Researcher: The target is a DUF1488 family protein from bacteria, possibly one domain of a longer chain, with this sequence: MTVRPNTTVDFRDARYLTWNGFRKQAQFWVRVGRDEVLCRVSRDALVRRLGHIDTDRDLLQAARANFDEITQRCAALIDASRFERDGSVLLGPDDWNASATPA
The incumbent at the outset is a 93-residue minibinder: SRGYTLEDLIEFIDVIDEFLTSENELIFDFAADMSNILPELLASGDVRDPRLVRRAREAFEEFLERLREEGVDTEEARRLVSAVEDFLRQVES

Folding the sequences together gives this model.
């Protein structure tokens, strides 16, 4: 019996939040309707929100520990139609609440 | 008995994910490159998609050159190299 593989993967899992060293950002994909949107969180936004962390590796791990908040913030950008020219959303340092209140 | 499957790719993504905690910058950078490519390959539904497999091969070749240039020959690096070689052998036909 052959059924076409199901390629609908829910990328809203922290293991799909990864690091782009060239662009200095964390990134992951979100499905919006029939499209996939690249969600990006700049290194500067992460440092401002999560504190100074010495390495990109440790910053990625801290971002993964806060994945639910990051997803909510990126979803808010999508809902506000705050798309970059390439169709992605970018959570920059000024787009993220500076509050240090943990959830 | 059949070839490389989407389930095999999911397992490989989990293997690569282990290296995203590496203290070695070369290993972390390469694992991050792969972690950008492999989910796209999975979403395509074609584990042999030639564009994405070529991107993975190119990233791997750059990684090997960097390991050679910096003289990195650790058990961690060898394990990652072996895992990626096995993956590429299976998806490059």
């Amino acid at each position: 019996m052959t059924v076409r593989p199901n390629t609908t993967v829910d990328f809203r899992d922290a293991r799909y939040l990864t690091w782009n060293g060239f662009r200095k950002q964390a990134q992951f994909w979100v499905r919006v309707g029939r499209d996939e949107v690249l969600c990006r969180v700049s290194r500067d936004a992460l440092v401002r929100r999560l504190g100074h962390i010495d390495t990109d590796r440790d910053l990625l791990q801290a971002a993964r520990a806060n994945f639910d908040e990051i997803t909510q913030r990126c979803a808010a950008l999508i809902d506000a139609s705050r798309f970059e020219r390439d169709g992605s959303v970018l959570l920059g340092p000024d787009d993220w609440n500076a509050s240090a209140t943990p959830a | 008995s059949r070839g490389y499957t989407l389930e095999d790719l999911i397992e490989f993504i989990d293997v690569i994910d282990e290296f995203l905690t590496s203290e070695n910058e070369l290993i972390f950078d390469f694992a991050a490159d792969m972690s950008n490519i492999l989910p796209e390959l999975l979403a395509s539904g074609d584990v042999r998609d030639p564009r994405l497999v070529r991107r993975a091969r190119e990233a791997f070749e750059e990684f090997l050159e960097r390991l050679r240039e910096e003289g990195v020959d650790t058990e961690e690096a060898r394990r990652l190299v072996s895992a990626v070689e096995d993956f590429l052998r299976q998806v490059e036909s």
Where on the target does it sit, and what holds it there?

Modeller: One caution first: everything said here about structure or outcome comes out of a computation, and none of it has been measured. In the model, the binder's first two helices and the loop between them cover a mixed patch of the target. That patch has a strand region with Thr18, Trp19, Asn20, Gln27, Trp29 and Glu36, a helical region with Asp56, Arg57, Leu60, Gln61 and Arg64, and a loop running from Asn6 to Phe11. Arg15 and Tyr16 lie alongside.

On the binder's helix 1, Ile13 packs against target Tyr16, while Asp14 and Asp17 form salt bridges with target Arg15 and Arg64. In the loop, the backbone of Ser22 hydrogen-bonds to target Arg57. On helix 2, Phe28 packs against Trp19, Asp56, Arg57 and Leu60, Ala32 sits on Trp19, and the side chain of Asn36 hydrogen-bonds to Gln27 and to the backbone of Trp19. Further along that helix, Leu42 and Ala43 reach Val9 and Phe11.

Researcher: Begin with Ser35 on helix 2, which packs on target Thr18. Where does the p.Ser35Gln mutant stand relative to the incumbent in predicted binding?

Modeller: Level with it, so the incumbent stays. Gln35 still packs on Thr18. The backbone of Ala32 gains a hydrogen bond to Thr18, while Leu42 loses its packing on Val9. My inference is that a longer polar side chain is tolerated here because Thr18 is itself polar.

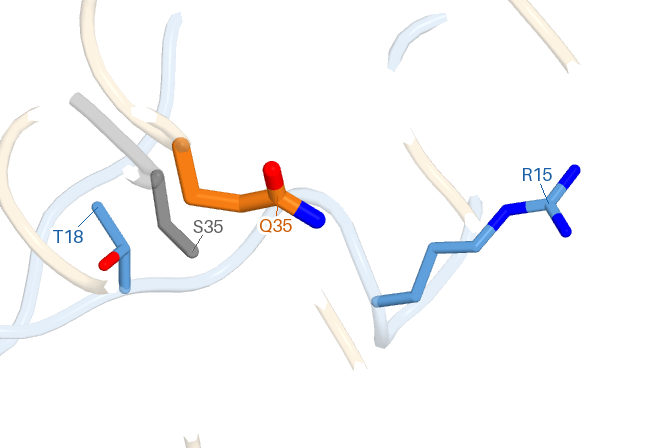
Close-up of p.Ser35Gln, with the old side chain in gray, the new one in orange, and target residues Arg15 and Thr18 in blue. In every panel, a dashed line is a polar contact in that particular model; the description keeps to bonds found in a majority of the models.

Researcher: Next is Phe28, the large aromatic on helix 2. Rate p.Phe28His: does it help, hurt or do nothing?

Modeller: It hurts, and by a large margin in the prediction. The incumbent's Phe28 packs on Trp19, Asp56, Arg57 and Leu60, whereas the histidine mutant has no pose the model trusts, so its contacts can't be read. Histidine keeps a ring but is smaller and more polar, which probably suits this partly greasy surface less well. The phenylalanine stays.

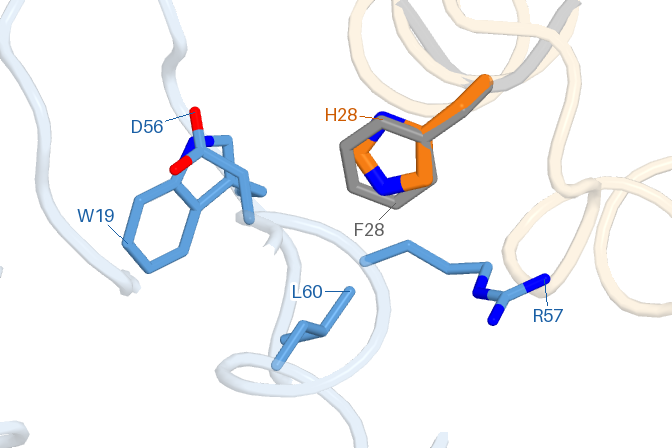
Close-up of p.Phe28His, the mutant laid onto the earlier design's pose, with target residues Trp19, Asp56, Arg57 and Leu60.

Researcher: True or false: p.Leu41Met, also on helix 2, would boost the binder's affinity for the target.

Modeller: True; predicted affinity goes up, and this mutant becomes the incumbent. The reason is less clear. Neither Leu41 nor Met41 makes a steady contact with the target. Elsewhere, Asn36 gains a hydrogen bond to Thr18 and Ala43 loses its packing on Phe11. Those shifts accompany the gain, but the contacts don't establish its cause.

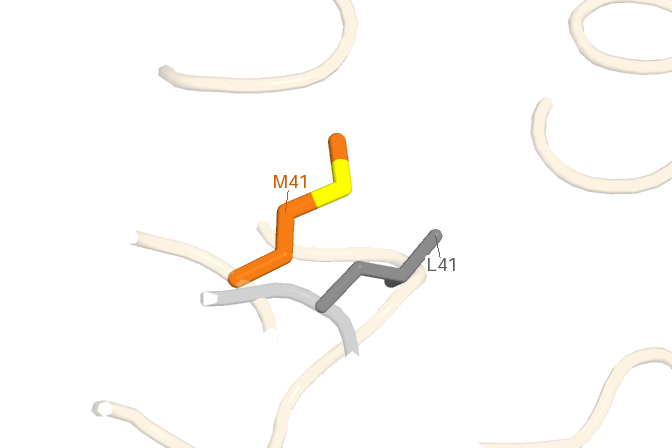
Close-up of p.Leu41Met, where no target residue is close enough to be drawn.

Researcher: With Met41 in place, turn to Asp17 on helix 1, the partner of target Arg64. Where does the p.Asp17Gln mutant stand against the incumbent?

Modeller: Far behind it, by the prediction. The aspartate's salt bridge with Arg64 becomes a plain hydrogen bond. Gln17 also packs on Arg15 and hydrogen-bonds to that residue's backbone, while Asn36 loses its bond to Thr18. So the mutant has more contacts at this position and still ranks much lower. The likely reason is charge: glutamine is neutral and can't form a salt bridge with an arginine. Asp17 is kept.

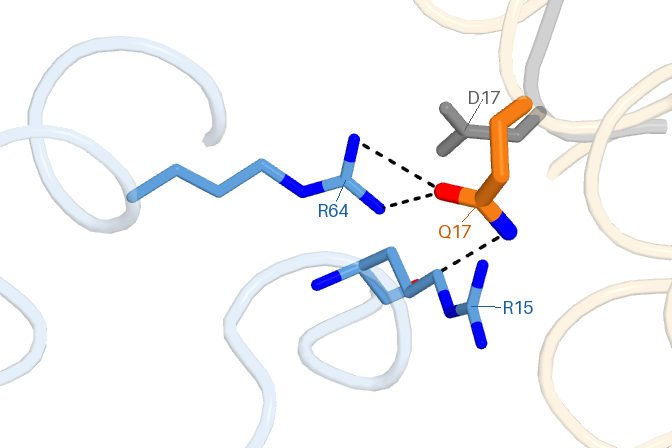
Close-up of p.Asp17Gln, with target residues Arg15 and Arg64.

Researcher: Asn36 seems to be the busiest polar residue on helix 2. Rate p.Asn36Gln, which keeps the amide and lengthens the side chain.

Modeller: It hurts; predicted binding is plainly worse. The incumbent's Asn36 hydrogen-bonds to Thr18, Gln27 and the backbone of Trp19, and packs on Asn20. Gln36 packs on Trp19 and Asn20 and keeps only one hydrogen bond, to Asn20. The chemical group is the same, so the extra length is the probable culprit. The incumbent is unchanged.

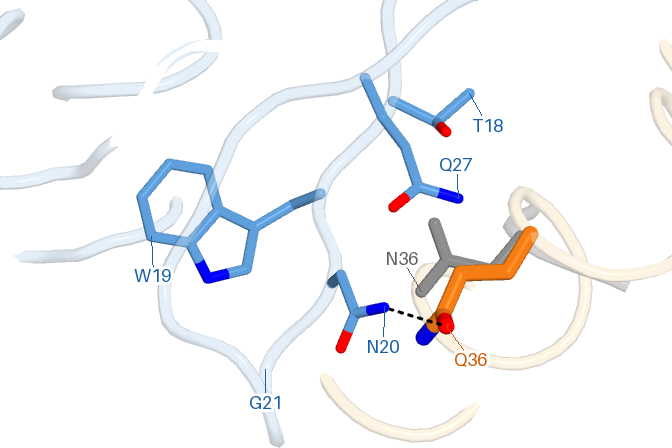
Close-up of p.Asn36Gln, with target residues Thr18, Trp19, Asn20, Gly21 and Gln27.

Researcher: Now the loop between the helices. True or false: p.Ser22Trp would boost the affinity.

Modeller: False; predicted affinity goes down, and a long way. Ser22 uses its backbone, not its side chain, to hydrogen-bond to target Arg57. With tryptophan that bond is gone and only a marginal touch on Arg57 remains. A side chain this bulky may keep the loop from sitting as close as it did. Serine stays in the incumbent.

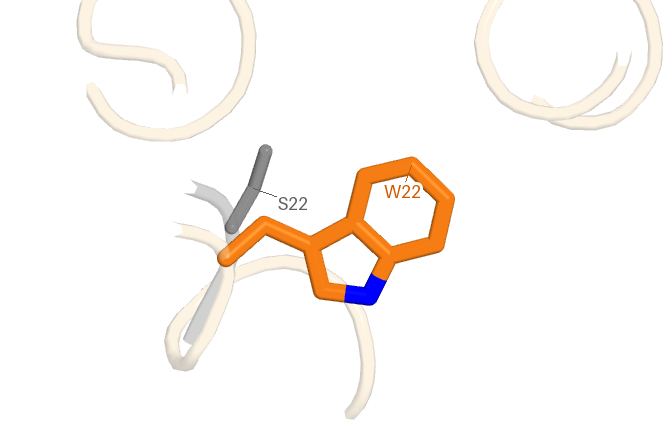
Close-up of p.Ser22Trp, where no target residue is close enough to be drawn.

Researcher: Back to position 28, this time without any ring. Where does the p.Phe28Gln mutant stand relative to the incumbent?

Modeller: Far behind, again as a prediction. In the current incumbent Phe28 packs on Asp56 and Arg57; for the glutamine mutant the model offers no pose it is sure of. Glutamine is polar and has no aromatic face, so it probably can't replace the broad nonpolar surface of phenylalanine. Phe28 is retained.

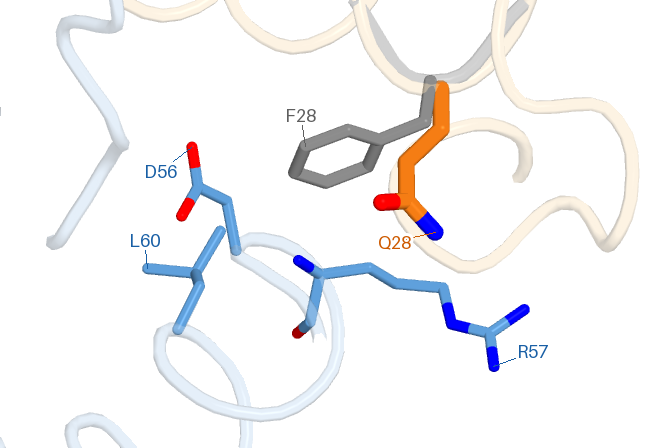
Close-up of p.Phe28Gln, the mutant laid onto the earlier design's pose, with target residues Asp56, Arg57 and Leu60.

Researcher: And position 22 with a smaller aromatic than tryptophan? Rate p.Ser22Phe: helps, hurts or neutral?

Modeller: It hurts, though the predicted drop is plain rather than large. As with tryptophan, the backbone hydrogen bond to Arg57 disappears and Phe22 only grazes that residue. Both aromatics are much larger than serine, so bulk in this loop is the likely problem. The substitution isn't carried forward.

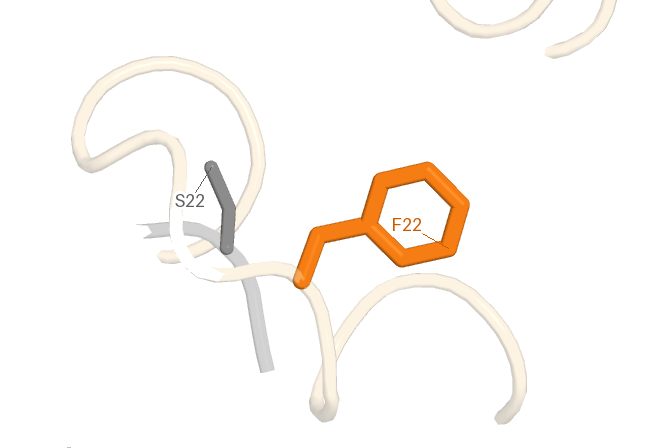
Close-up of p.Ser22Phe, where no target residue is close enough to be drawn.

Researcher: Ala32 on helix 2 rests against target Trp19. True or false: p.Ala32Gly, which removes a single methyl group, would boost the affinity.

Modeller: False; predicted affinity goes down sharply. Ala32 packs on Trp19, and the glycine mutant has no reliable pose to compare. Glycine has no side chain to offer the tryptophan, and it also tends to loosen helices; either effect could contribute. The alanine remains.

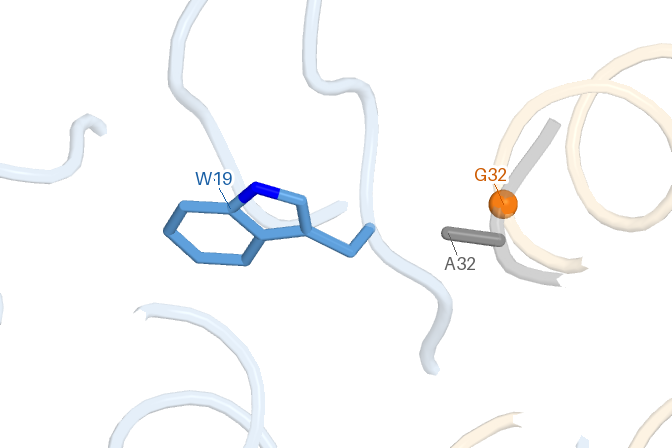
Close-up of p.Ala32Gly, with target residue Trp19.

Researcher: Further along helix 2, Glu40 packs on target Trp29. Where does p.Glu40Arg, a reversal of charge, stand against the incumbent?

Modeller: Behind it, by a plain margin in the prediction. Arg40 still packs on Trp29 and even gains a salt bridge with target Glu36, but the whole pose shifts. Asn36 loses its hydrogen bond to Thr18 and its packing on Asn20, picking up packing on Gln27. Ala43 leaves Trp29, its backbone now bonding to Arg31, and Pro39 moves onto Tyr16. The new salt bridge probably doesn't repay that rearrangement. Glu40 stays.

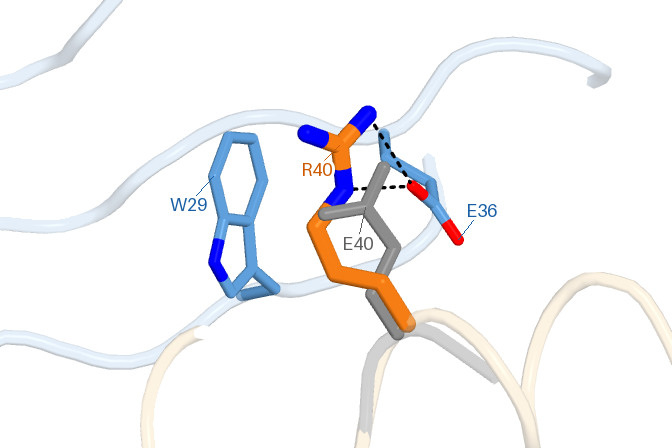
Close-up of p.Glu40Arg, the old binder laid onto the new pose, with target residues Trp29 and Glu36.

Researcher: Return to position 17. Rate p.Asp17Glu, which preserves the negative charge and adds a little length.

Modeller: It hurts, and the predicted loss is large. Asp17 has its salt bridge with Arg64, while the glutamate mutant yields no dependable pose. Since the charge is unchanged, the longer side chain is the natural suspect: this spot seems to need a negative charge on a short reach. Aspartate holds its place.

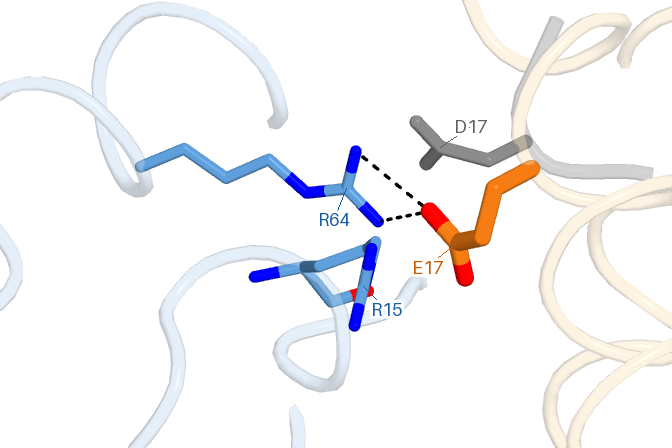
Close-up of p.Asp17Glu, with target residues Arg15 and Arg64.

Researcher: True or false: p.Glu40Gln, nearly the same shape as glutamate but neutral, would boost the affinity.

Modeller: False; predicted affinity goes down, plainly but not drastically. Gln40 makes only slight contact with Trp29, where Glu40 packs on it. Asn36 also loses its hydrogen bond to Thr18, and Ala43 its packing on Trp29. Size barely changes, so the lost charge may matter, although the incumbent's Glu40 has no charged partner on the target that would explain why. The incumbent stands.

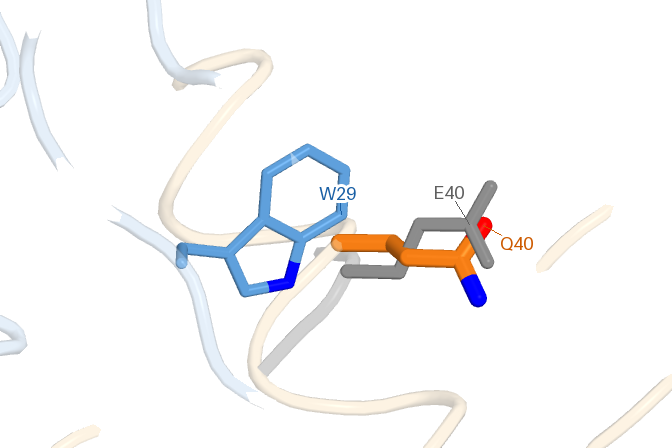
Close-up of p.Glu40Gln, with target residue Trp29.

Researcher: Glu23 in the loop has only a marginal contact with target Arg57. Where does the p.Glu23Ile mutant stand relative to the incumbent?

Modeller: Behind it, according to the prediction. The binder takes up a different pose, in which Ile23 packs on Trp29. So the greasy side chain does find an aromatic partner, but in another arrangement, and the mutant still ranks lower. Perhaps isoleucine favors a placement that gives up the better one. Glu23 is kept.

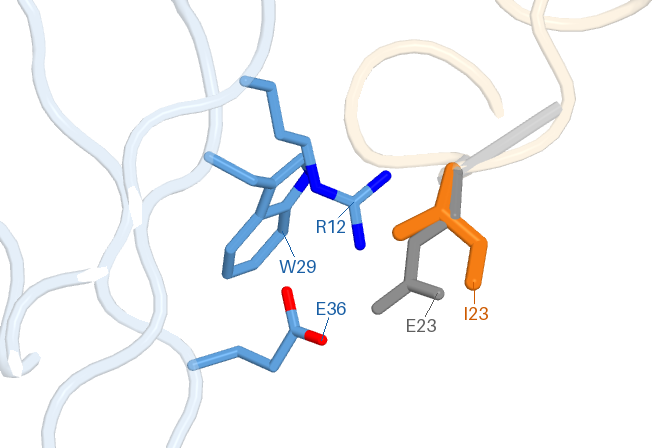
Close-up of p.Glu23Ile, the old binder laid onto the new pose, with target residues Arg12, Trp29 and Glu36.

Researcher: Gly45 lies just beyond helix 2, at the edge of the site. Rate p.Gly45Ile.

Modeller: It hurts, with a plain predicted loss. Gly45 has a marginal contact with target Asn6; Ile45 has an equally marginal one with Arg4. Such small changes don't explain the result. One possibility is that the loop itself prefers glycine, which is more flexible than isoleucine. The glycine stays.

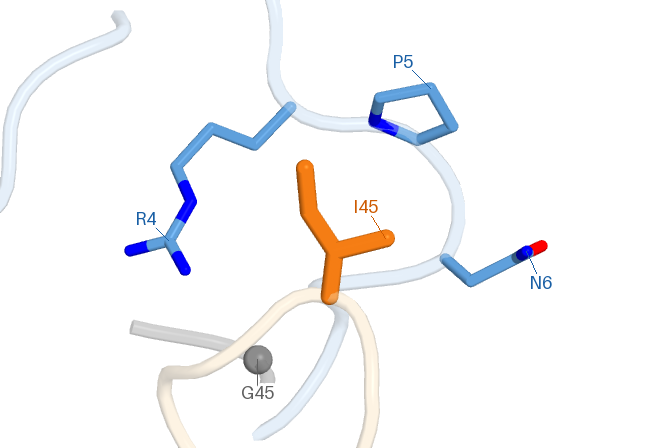
Close-up of p.Gly45Ile, with target residues Arg4, Pro5 and Asn6.

Researcher: Trp29 might welcome an aromatic neighbor. True or false: p.Glu40Phe would boost the affinity.

Modeller: False; predicted affinity goes down, by a large margin. Glu40 packs on Trp29, but with phenylalanine the model can't settle on a pose. Pairing one aromatic with another looks sensible on paper, yet a bulky nonpolar group seems ill suited to this position. Glu40 remains in the incumbent.

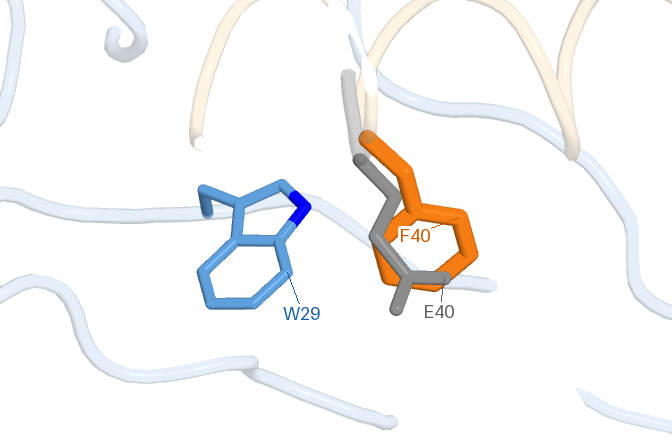
Close-up of p.Glu40Phe, with target residue Trp29.

Researcher: Now the start of helix 1, where Leu6 packs on target Asn6. Where does the p.Leu6Glu mutant stand against the incumbent?

Modeller: Far ahead in the prediction, and it becomes the new incumbent. Glu6 hydrogen-bonds to target Thr7 and Thr8, bonds to the backbone of Thr8 as well, and packs on Thr7. Nearby, Ile10 now packs on Val9, and the backbone of Ala43 bonds to Asn6. This stretch of the target is polar, so a side chain that can hydrogen-bond probably suits it better than greasy leucine.

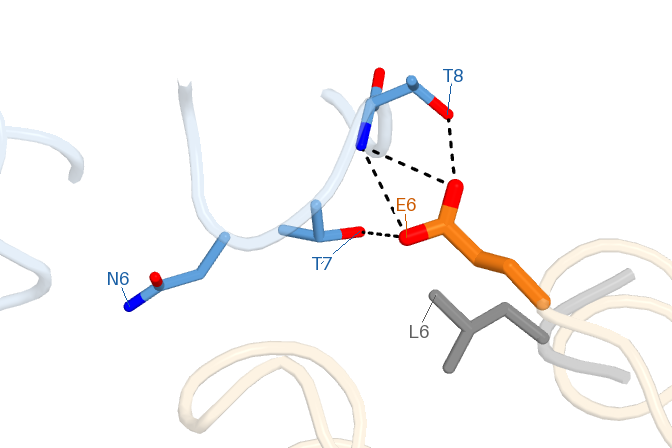
Close-up of p.Leu6Glu, with target residues Asn6, Thr7 and Thr8.

Researcher: With Glu6 in place, p.Asp17Gln can be asked about again on the new background. Does it help, hurt or do nothing?

Modeller: It hurts, and the predicted drop is again large. The salt bridge between Asp17 and Arg64 gives way to a hydrogen bond, with Gln17 also packing on Arg15. Glu6 loses its hydrogen bonds to Thr8, and Asn36 loses its bond to Thr18. The inference from the earlier background still fits: a neutral side chain can't replace the aspartate's charge. The incumbent is unchanged.

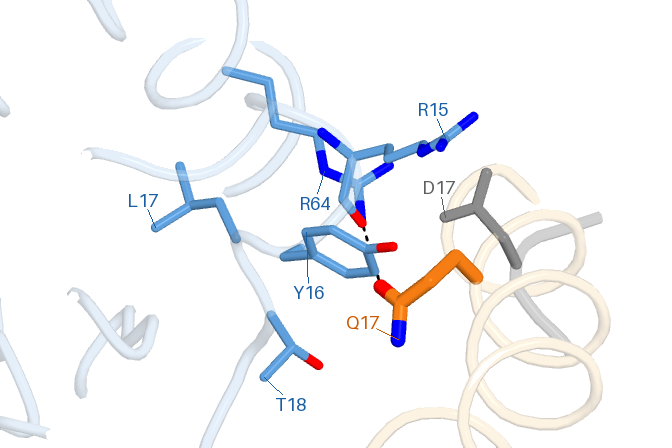
Close-up of p.Asp17Gln on the newer background, with target residues Arg15, Tyr16, Leu17, Thr18 and Arg64.

Researcher: That is the last mutant. Which design finishes on top?

Modeller: The starting minibinder carrying p.Leu6Glu/p.Leu41Met, which is predicted to rank far ahead of the original, with an interface the model is confident in. Its sequence: SRGYTEEDLIEFIDVIDEFLTSENELIFDFAADMSNILPEMLASGDVRDPRLVRRAREAFEEFLERLREEGVDTEEARRLVSAVEDFLRQVES

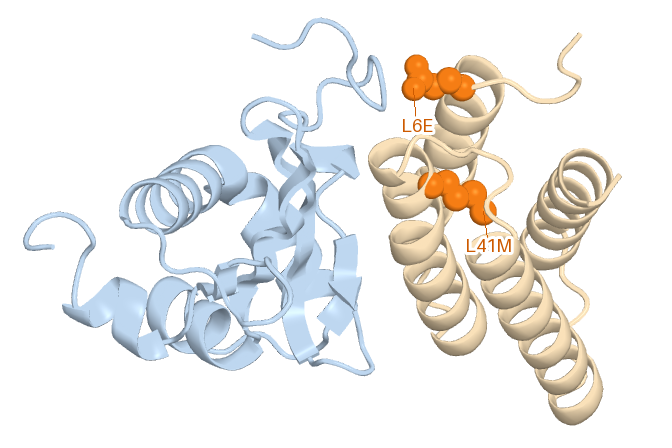
The whole final complex, target in pale blue and binder in pale orange, with the side chains that differ from the start as orange spheres.

Researcher: What, then, does this target want from a binder?

Modeller: The predictions favor matching each part of the patch with its own chemistry. Opposite target Arg64, they favor aspartate at binder position 17: glutamine fails on two backgrounds and glutamate on one, so both the charge and the short reach appear to count. Opposite Asp56 and Arg57, they favor phenylalanine at position 28, since neither histidine nor glutamine stands in for it. Against Trp19, alanine at position 32 does better than glycine, and asparagine at position 36 does better than the longer glutamine, which loses most of the hydrogen bonds.

Near Thr7 and Thr8, a side chain that can hydrogen-bond is favored, and glutamate at position 6 is the clearest gain seen. Only leucine and glutamate are compared there, so other polar residues remain open. Position 35, facing Thr18, accepts serine or glutamine about equally.

Researcher: And what should a designer avoid?

Modeller: Large aromatics at position 22, where the loop's backbone meets Arg57; tryptophan and phenylalanine both lose that bond. At position 40, beside Trp29, the predictions favor keeping glutamate over arginine, glutamine or phenylalanine, though the contacts only partly say why. Isoleucine is disfavored at positions 23 and 45, on one test each. Methionine at position 41 helps without touching the target, so it is a result to keep but not a rule to generalize. And a new contact isn't a gain in itself: Arg40 wins a salt bridge and Ile23 an aromatic partner, yet both mutants are predicted to bind less well because, it seems, the rest of the interface moves.